The target is a metal-binding protein from Methanobrevibacter.

Target sequence: MDNIDKVWDKLLKITNNLENMEAKIINIGTVETGMWTLLKCKYGCSNYGKSLGCPPYTPTADEMEKVLRCYDVGILLRTKDDMGTINKVVVDLEYFALDIEFFKAFALGAGRCKICERCNLSQCIHPKLHRPSMEACGIDVQTTAKNNGYNQMIGVENGEKFYYDYGLLLID

Starting minibinder: GPSRYEMFRDASRAGYPFGKALRALRREGDLERALRLLEKAWRIWVEAAEKYDTDDEDFREYVDLVEENIRSAFRELRERARQQ

Backbone model:
């Protein structure tokens, strides 16, 4: 049994067999970055500069591209409008992957960090739990999702629209 | 019938050797390793595609996407081999 299958089995265990989540093993070459994502953060988000999980404290898109070149494989996760579950699951998977010797494993979540009421910008006091989001690191989440067969960014349930939230575990 | 997570697990498992194959092909220039890894990815895809008889359109589209990606990589491998 390949170690990637063990990570997948862990995912099934902590998500009750993906009951409310979708996931795929992906090649990292499908993950797209774009410097344009910075504009959305600077001018479209009230948390710019207020959290170590947001720009300017996170990698730029160009820096993230270099980081992504160190990986070949990951797990892309999505759920209906549930950033908290994405963030918990992807961090739990990171620690499991590290335990089975995926030494570079690293989690990217969704949305802003909500661990502290106010972020200590001098030093994170929860470095083992805090992980930046994909978009905060310059990842083009929409294109990345489409490259992996997630063609719809907005779903409809009972006549109401919702947005998918995405996480990414970088594995090996 | 099989659960949705089983279908997507089986099909997406091709992604692991495929990712390694792309590194071998595009970064390392190791065509023999790339071929072995692409063949492994292909076997995983074939097994998943043949195992499930389903009306799930998302799964069928994904299986087609994986096939196209693997075939494209085989074409790239053959082209690079001819330049030797």
């Amino acid at each position: 049994m390949d170690n990637i299958d063990k990570v997948w089995d862990k995912l099934l265990k902590i998500t009750n067999n993906l009951e409310n989540m979708e996931a795929k093993i992906i090649n990292i070459g499908t993950v797209e970055t774009g410097m344009w994502t910075l504009l959305k953060c600077k001018y479209g988000c009230s948390n710019y500069g207020k959290s170590l999980g947001c720009p300017p404290y996170t990698p730029t898109a160009d820096e993230m591209e270099k980081v992504l070149r160190c990986y070949d494989v990951g797990i892309l996760l999505r759920t209906k409008d549930d950033m908290g579950t994405i963030n918990k699951v992807v961090v739990d998977l990171e620690y499991f992957a590290l335990d089975i010797e995926f030494f570079k494993a690293f989690a990217l979540g969704a949305g802003r960090c909500k661990i502290c009421e106010r972020c200590n910008l001098s030093q994170c006091i929860h470095p083992k739990l805090h992980r930046p989001s994909m978009e905060a690191c310059g990842i083009d989440v929409q294109t990345t999702a489409k490259n992996n067969g997630y063609n719809q960014m907005i779903g409809v349930e009972n006549g109401e629209k919702f947005y998918y939230d995405y996480g990414l575990l970088l594995i090996d | 019938g099989p659960s949705r997570y089983e279908m997507f697990r089986d099909a997406s498992r091709a992604g692991y050797p495929f990712g390694k194959a792309l590194r071998a092909l595009r970064r390392e220039g190791d065509l023999e390793r790339a071929l072995r890894l692409l063949e492994k990815a292909w076997r995983i895809w074939v097994e998943a595609a043949e195992k499930y008889d389903t009306d799930d359109e998302d799964f069928r589209e994904y299986v087609d996407l994986v096939e196209e990606n693997i075939r494209s990589a085989f074409r790239e491998l053959r082209e690079r081999a001819r330049q030797q």

All structures and binding outcomes here were computed, and none was measured in the lab.

## Trial 1: Phe18, Lys20 and Arg23

The binder received threonine in place of Phe18, histidine in place of Lys20 and asparagine in place of Arg23. Phe18 had rested against the target's Asn27, while Lys20 and Arg23 formed salt bridges with its Asp72, and Lys20 also with Asp172. Against the running best, still the starting design, this was predicted to be a far poorer binder. The variant could not be placed reliably, perhaps because positive charge was lost beside the aspartates.

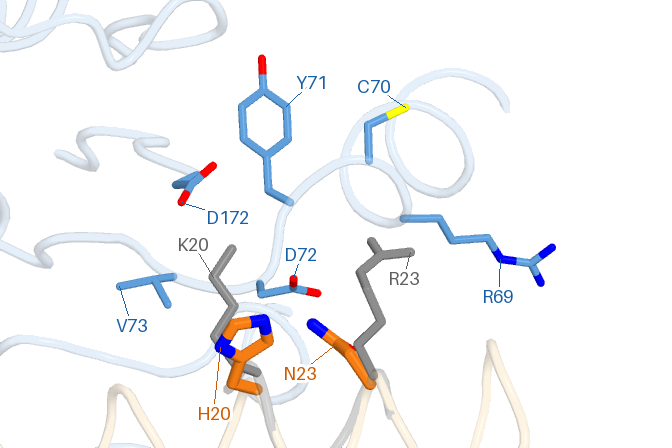
Binder His20 and Asn23 overlaid on the earlier pose near target Arg69, Asp72 and Asp172, with old side chains gray, new ones orange and target residues blue. Here and below, any dashes link polar atoms that lie close in one sampled model; a bond that most other predictions lack is treated as absent in the text.

## Trial 2: Tyr5 and Phe18

Next came tryptophan in place of the binder's Tyr5, which lay against target Leu12, Asn17 and Leu18, and glutamine in place of Phe18. Modeling suggested that the binder lost affinity. Its position became uncertain, leaving either substitution a possible cause.

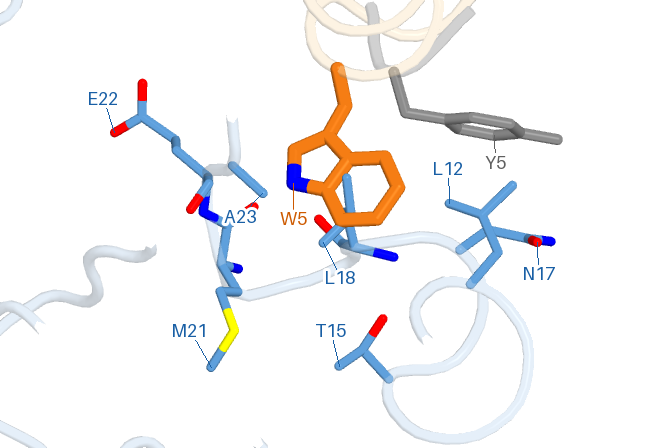
Tryptophan in place of binder Tyr5, overlaid on the earlier pose near target Leu12, Asn17 and Leu18.

## Trial 3: Arg9, Phe18 and Lys20

The binder took tyrosine in place of Arg9, tryptophan in place of Phe18 and arginine in place of Lys20. Arg9 had paired with target Asp5 and Asp9 and leaned on Trp8. Predicted affinity ended up far lower than before. No dependable binding arrangement emerged, though three enlarged side chains may have been hard to accommodate together.

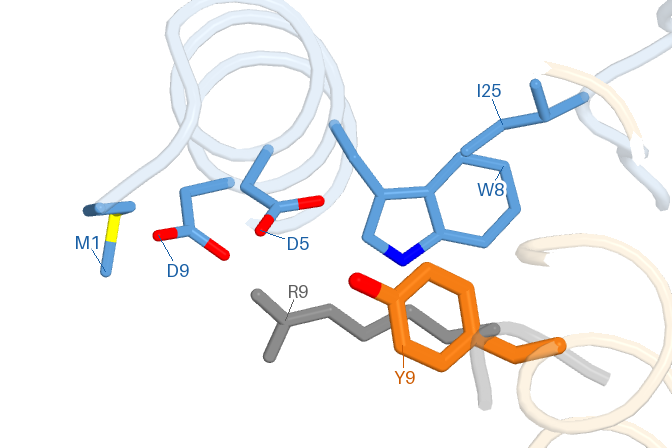
Tyrosine in place of binder Arg9, near target Asp5, Trp8 and Asp9.

## Trial 4: Gly15

Threonine went in place of the binder's Gly15, which only grazed target Ile25, Asn27 and Val73. This was predicted to leave a much poorer binder, and its placement was unreliable. Threonine branches right beside the backbone, which suits helices poorly and may have crowded the target here.

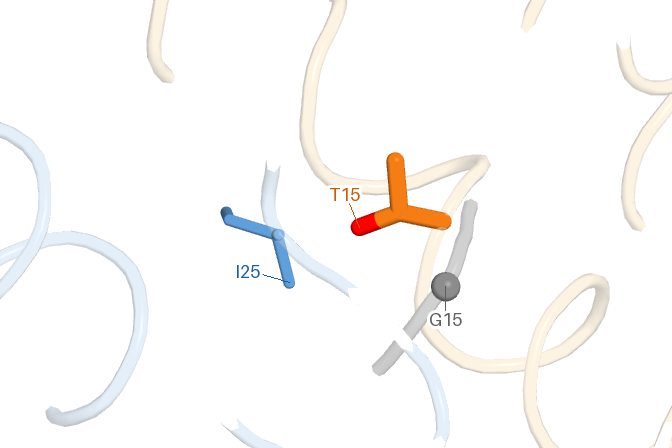
Threonine in place of binder Gly15, beside target Ile25.

## Trial 5: Phe8 and Arg23

The binder received alanine in place of Phe8, which lay along target Lys24, and isoleucine in place of Arg23, which bonded to target Asp72 and the backbone of Arg69. Modeling suggested a large loss of affinity. The complex was left unresolved; plausibly, alanine covered too little surface and isoleucine could not replace the polar bonds.

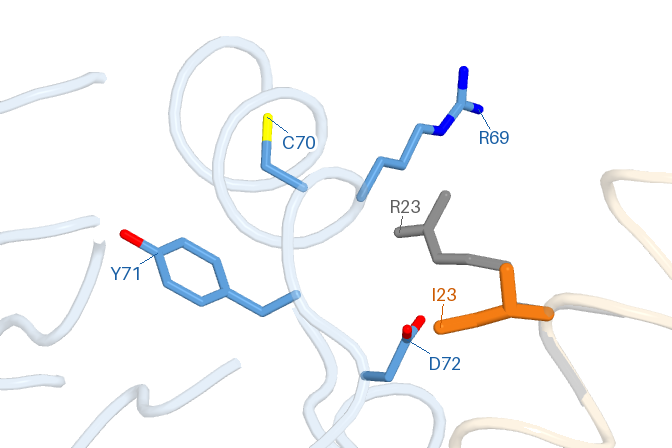
Isoleucine in place of binder Arg23, overlaid on the earlier pose near target Arg69 and Asp72.

## Trial 6: Phe8, Arg9 and Tyr62

This binder had methionine in place of Phe8, isoleucine in place of Arg9 and tryptophan in place of Tyr62. Both original rings had touched target Lys24. The model put affinity far lower than before and offered no trustworthy pose. Reshaping the cover over that lysine may have hurt, as may losing Arg9's salt bridges.

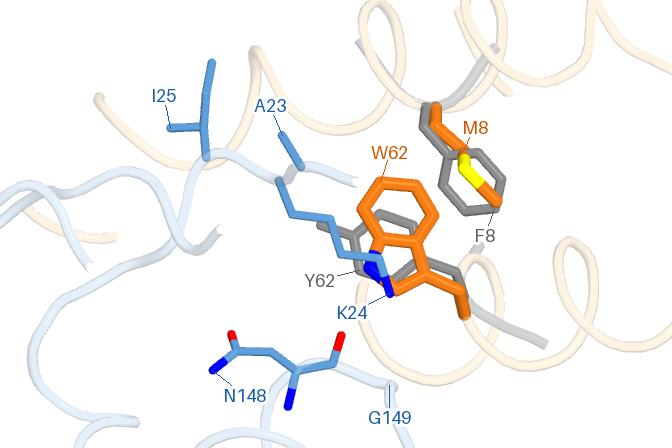
Binder Met8 and Trp62 overlaid on the earlier pose near target Lys24 and Asn148.

## Trial 7: Tyr5 and Phe8

Glycine went in place of the binder's Tyr5 and isoleucine in place of Phe8, removing the rings that met target Leu12, Leu18 and Lys24. The predicted result was a poorer binder than the running best. Its docking was uncertain, but less buried surface and a helix loosened by glycine could both have contributed.

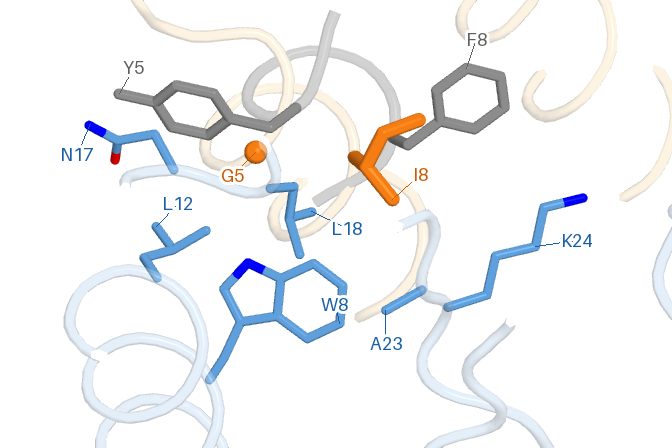
Binder Gly5 and Ile8 near target Leu12, Leu18 and Lys24.

## Trial 8: Arg9 and Lys20

The binder took tryptophan in place of Arg9 and asparagine in place of Lys20, both formerly paired with target aspartates. In the model, it lost much of its affinity and found no convincing position. Removing positive charge from both acidic patches at once may have been too costly.

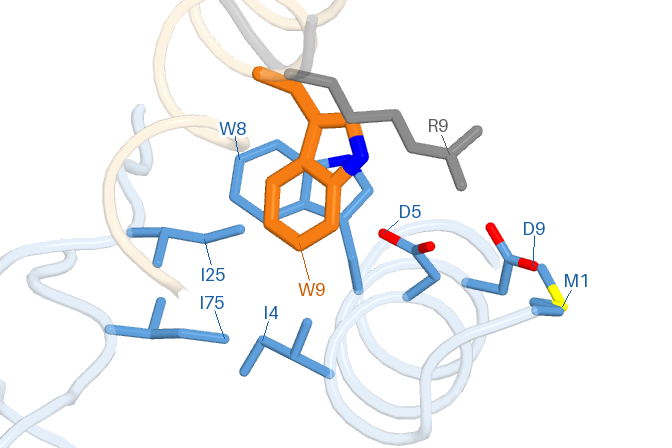
Tryptophan in place of binder Arg9, overlaid on the earlier pose near target Asp5, Trp8 and Asp9.

## Trial 9: Tyr5, Arg23 and Arg27

The binder received tryptophan in place of Tyr5, leucine in place of Arg23 and alanine in place of Arg27. Tyr5 had met the target's leucines, Arg23 its Asp72, and Arg27 its like-charged Arg69. Predicted affinity fell far below its previous level, and the pose was unclear. Any relief from charge repulsion was presumably outweighed by the other changes.

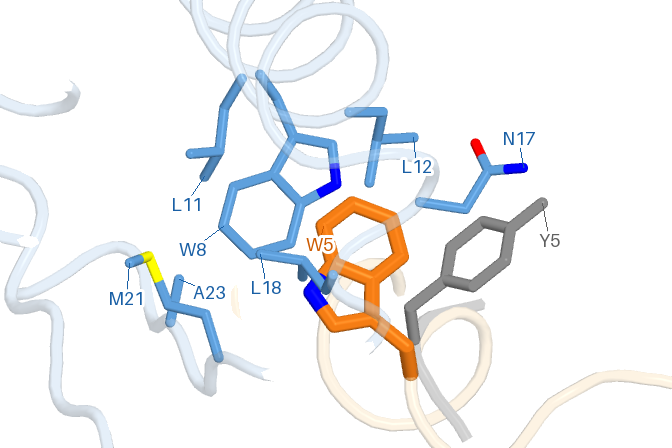
Tryptophan in place of binder Tyr5, overlaid on the earlier pose near target Trp8, Leu12 and Leu18.

## Trial 10: Arg9 and Phe18

Tyrosine went in place of the binder's Arg9, the partner of target Asp5, Trp8 and Asp9, and leucine in place of Phe18, the neighbor of target Asn27. The pair was predicted to make a far better binder, which became the running best.

Tyr9 hydrogen-bonded to target Asp5 and nestled against Trp8 and Ile25. Leu18 hardly reached the target's Asn27, and binder Tyr16 lost its hydrogen bond to target Asp172. Tyrosine's ring and hydroxyl seem suited to a patch that is both greasy and acidic. Yet Tyr9 had also appeared in trial 3, so its companions evidently mattered, and neither substitution here can take sole credit.

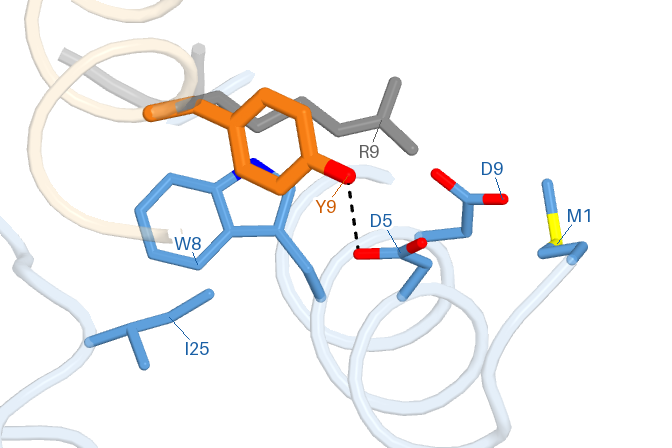
Tyrosine in place of binder Arg9, near target Asp5, Trp8 and Ile25.

## Trial 11: Gly15

With Tyr9 and Leu18 carried forward, glutamine went in place of the binder's Gly15, which just brushed target Ile26, Asn27 and Val73. Modeling suggested that the binder gained affinity, and Gln15 was kept. It lay against target Ile25 and Ile26 and hydrogen-bonded to Asn27. Unlike threonine, tried on the starting design, glutamine is slender near the backbone, which probably let it fill the gap without crowding.

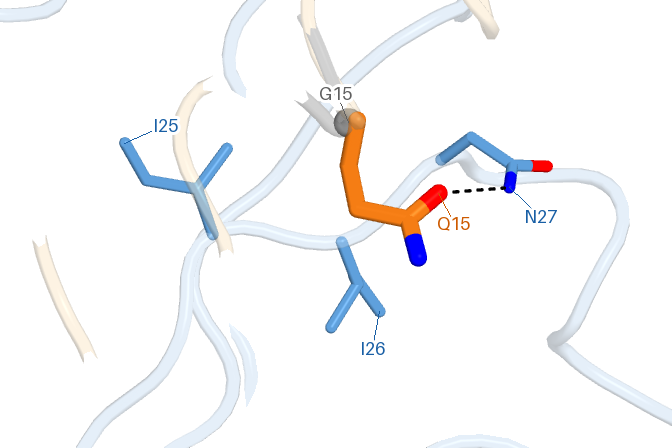
Glutamine in place of binder Gly15, beside target Ile25, Ile26 and Asn27.

## Trial 12: Phe8

The binder took threonine in place of Phe8, the ring against target Lys24. The model left affinity far lower than before. Thr8 still touched that lysine, but binder Tyr62 lost a contact it had by then made with target Asn148. The large ring probably both covered the lysine's hydrocarbon stem and supported neighboring side chains.

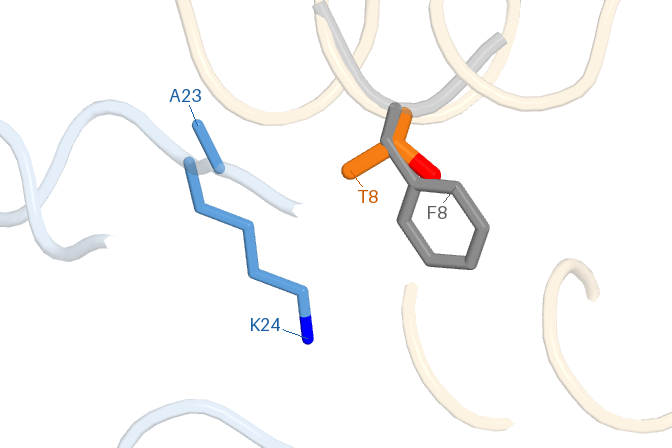
Threonine in place of binder Phe8, near target Ala23 and Lys24.

## Trial 13: Leu25

Isoleucine went in place of the binder's Leu25, which had no persistent contact with the target. Against the running best, binding was predicted to be essentially unchanged, and Leu25 stayed. Isoleucine also remained clear of the target, so this conservative swap likely had little to alter.

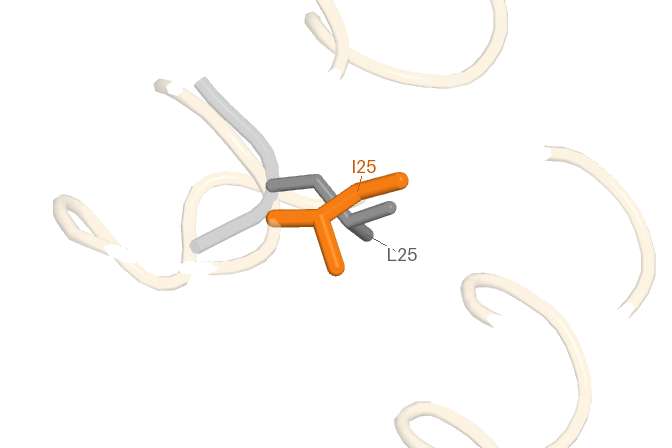
Isoleucine in place of binder Leu25, with no target residue close enough to draw.

## Trial 14: Phe8, Arg13 and Tyr62

The binder received lysine in place of Phe8, lysine in place of Arg13 and phenylalanine in place of Tyr62. Phe8 and Tyr62 had touched target Lys24, Tyr62 also Asn148, and Arg13 had paired with Asp5. Modeling suggested a steep loss of affinity.

Lys8 formed a salt bridge with target Glu22 instead of covering Lys24. Lys13 kept the bridge to target Asp5, which Tyr9 now also pressed against, while Phe62 held the target's Lys24 but lost Asn148. The new charge pair apparently could not make up for the lost packing.

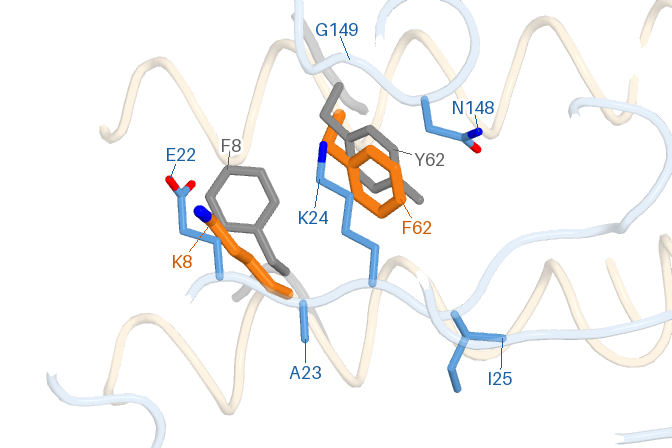
Binder Lys8 and Phe62 near target Glu22, Lys24 and Asn148.

## Trial 15: Glu67, Asn69 and Arg71

The binder's third helix took arginine in place of Glu67, glutamine in place of Asn69 and leucine in place of Arg71. None of the originals steadily touched the target. Predicted affinity came out higher than before, and all three substitutions were kept. Only Gln69 made lasting contact, hydrogen-bonding to the backbone of target Asn147. Its extra reach may explain the gain, although the other two could have acted indirectly.

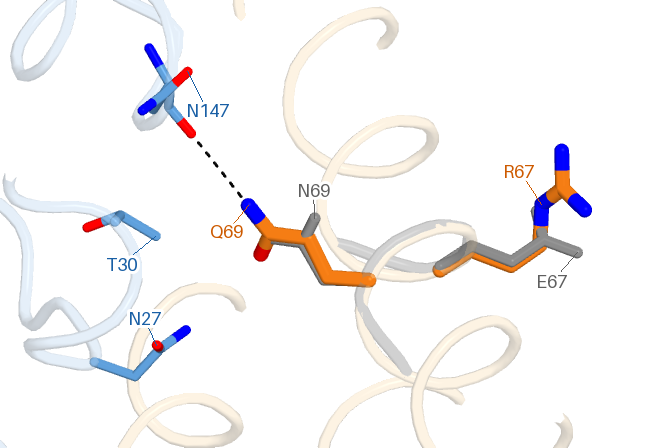
Binder Gln69 and Arg67, with target Asn27, Thr30 and Asn147.

## What this target wants from a binder

The overall best design carried Tyr9, Gln15, Leu18, Arg67, Gln69 and Leu71. It was predicted to bind far better than the start, with a confidently modeled interface.

Final sequence: GPSRYEMFYDASRAQYPLGKALRALRREGDLERALRLLEKAWRIWVEAAEKYDTDDEDFREYVDLVREQILSAFRELRERARQQ

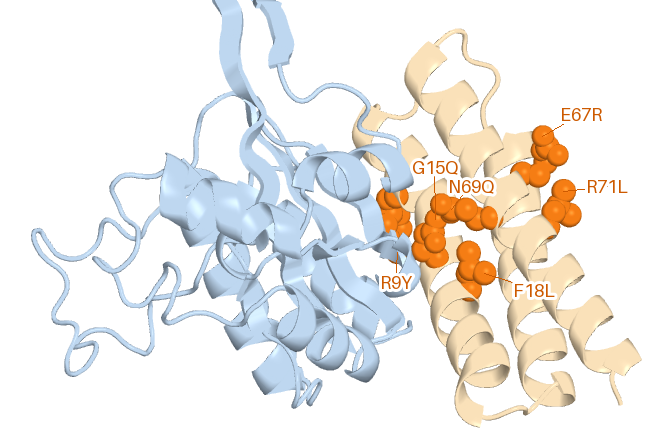
The final complex, with the target pale blue, the binder pale orange and side chains that differ from the start as orange spheres.

The predictions favor a first helix that lays aromatic rings on the target: Tyr5 on Leu12 and Leu18, Phe8 on Lys24, Tyr9 on Trp8 and Ile25, and Tyr16 on Ile4 and Val73. Every variant that replaced Phe8 fared worse. Neutral polar side chains supply hydrogen bonds, from binder Ser12 to the target's Ile25 backbone and from Gln15 to its Asn27. On the third helix, the favored arrangement has Tyr62 and Leu65 against target Asn148, with Gln69 reaching the Asn147 backbone.

Positive side chains meet the target's acids: binder Arg4 at Glu22, Arg13 at Asp5, Lys40 at Asp2, and Lys20 and Arg23 around Asp72. The predictions argue against threonine at binder position 15 and against giving up the ring at position 8. They also discourage replacing Tyr5, Lys20 or Arg23, though those were only ever changed alongside other residues.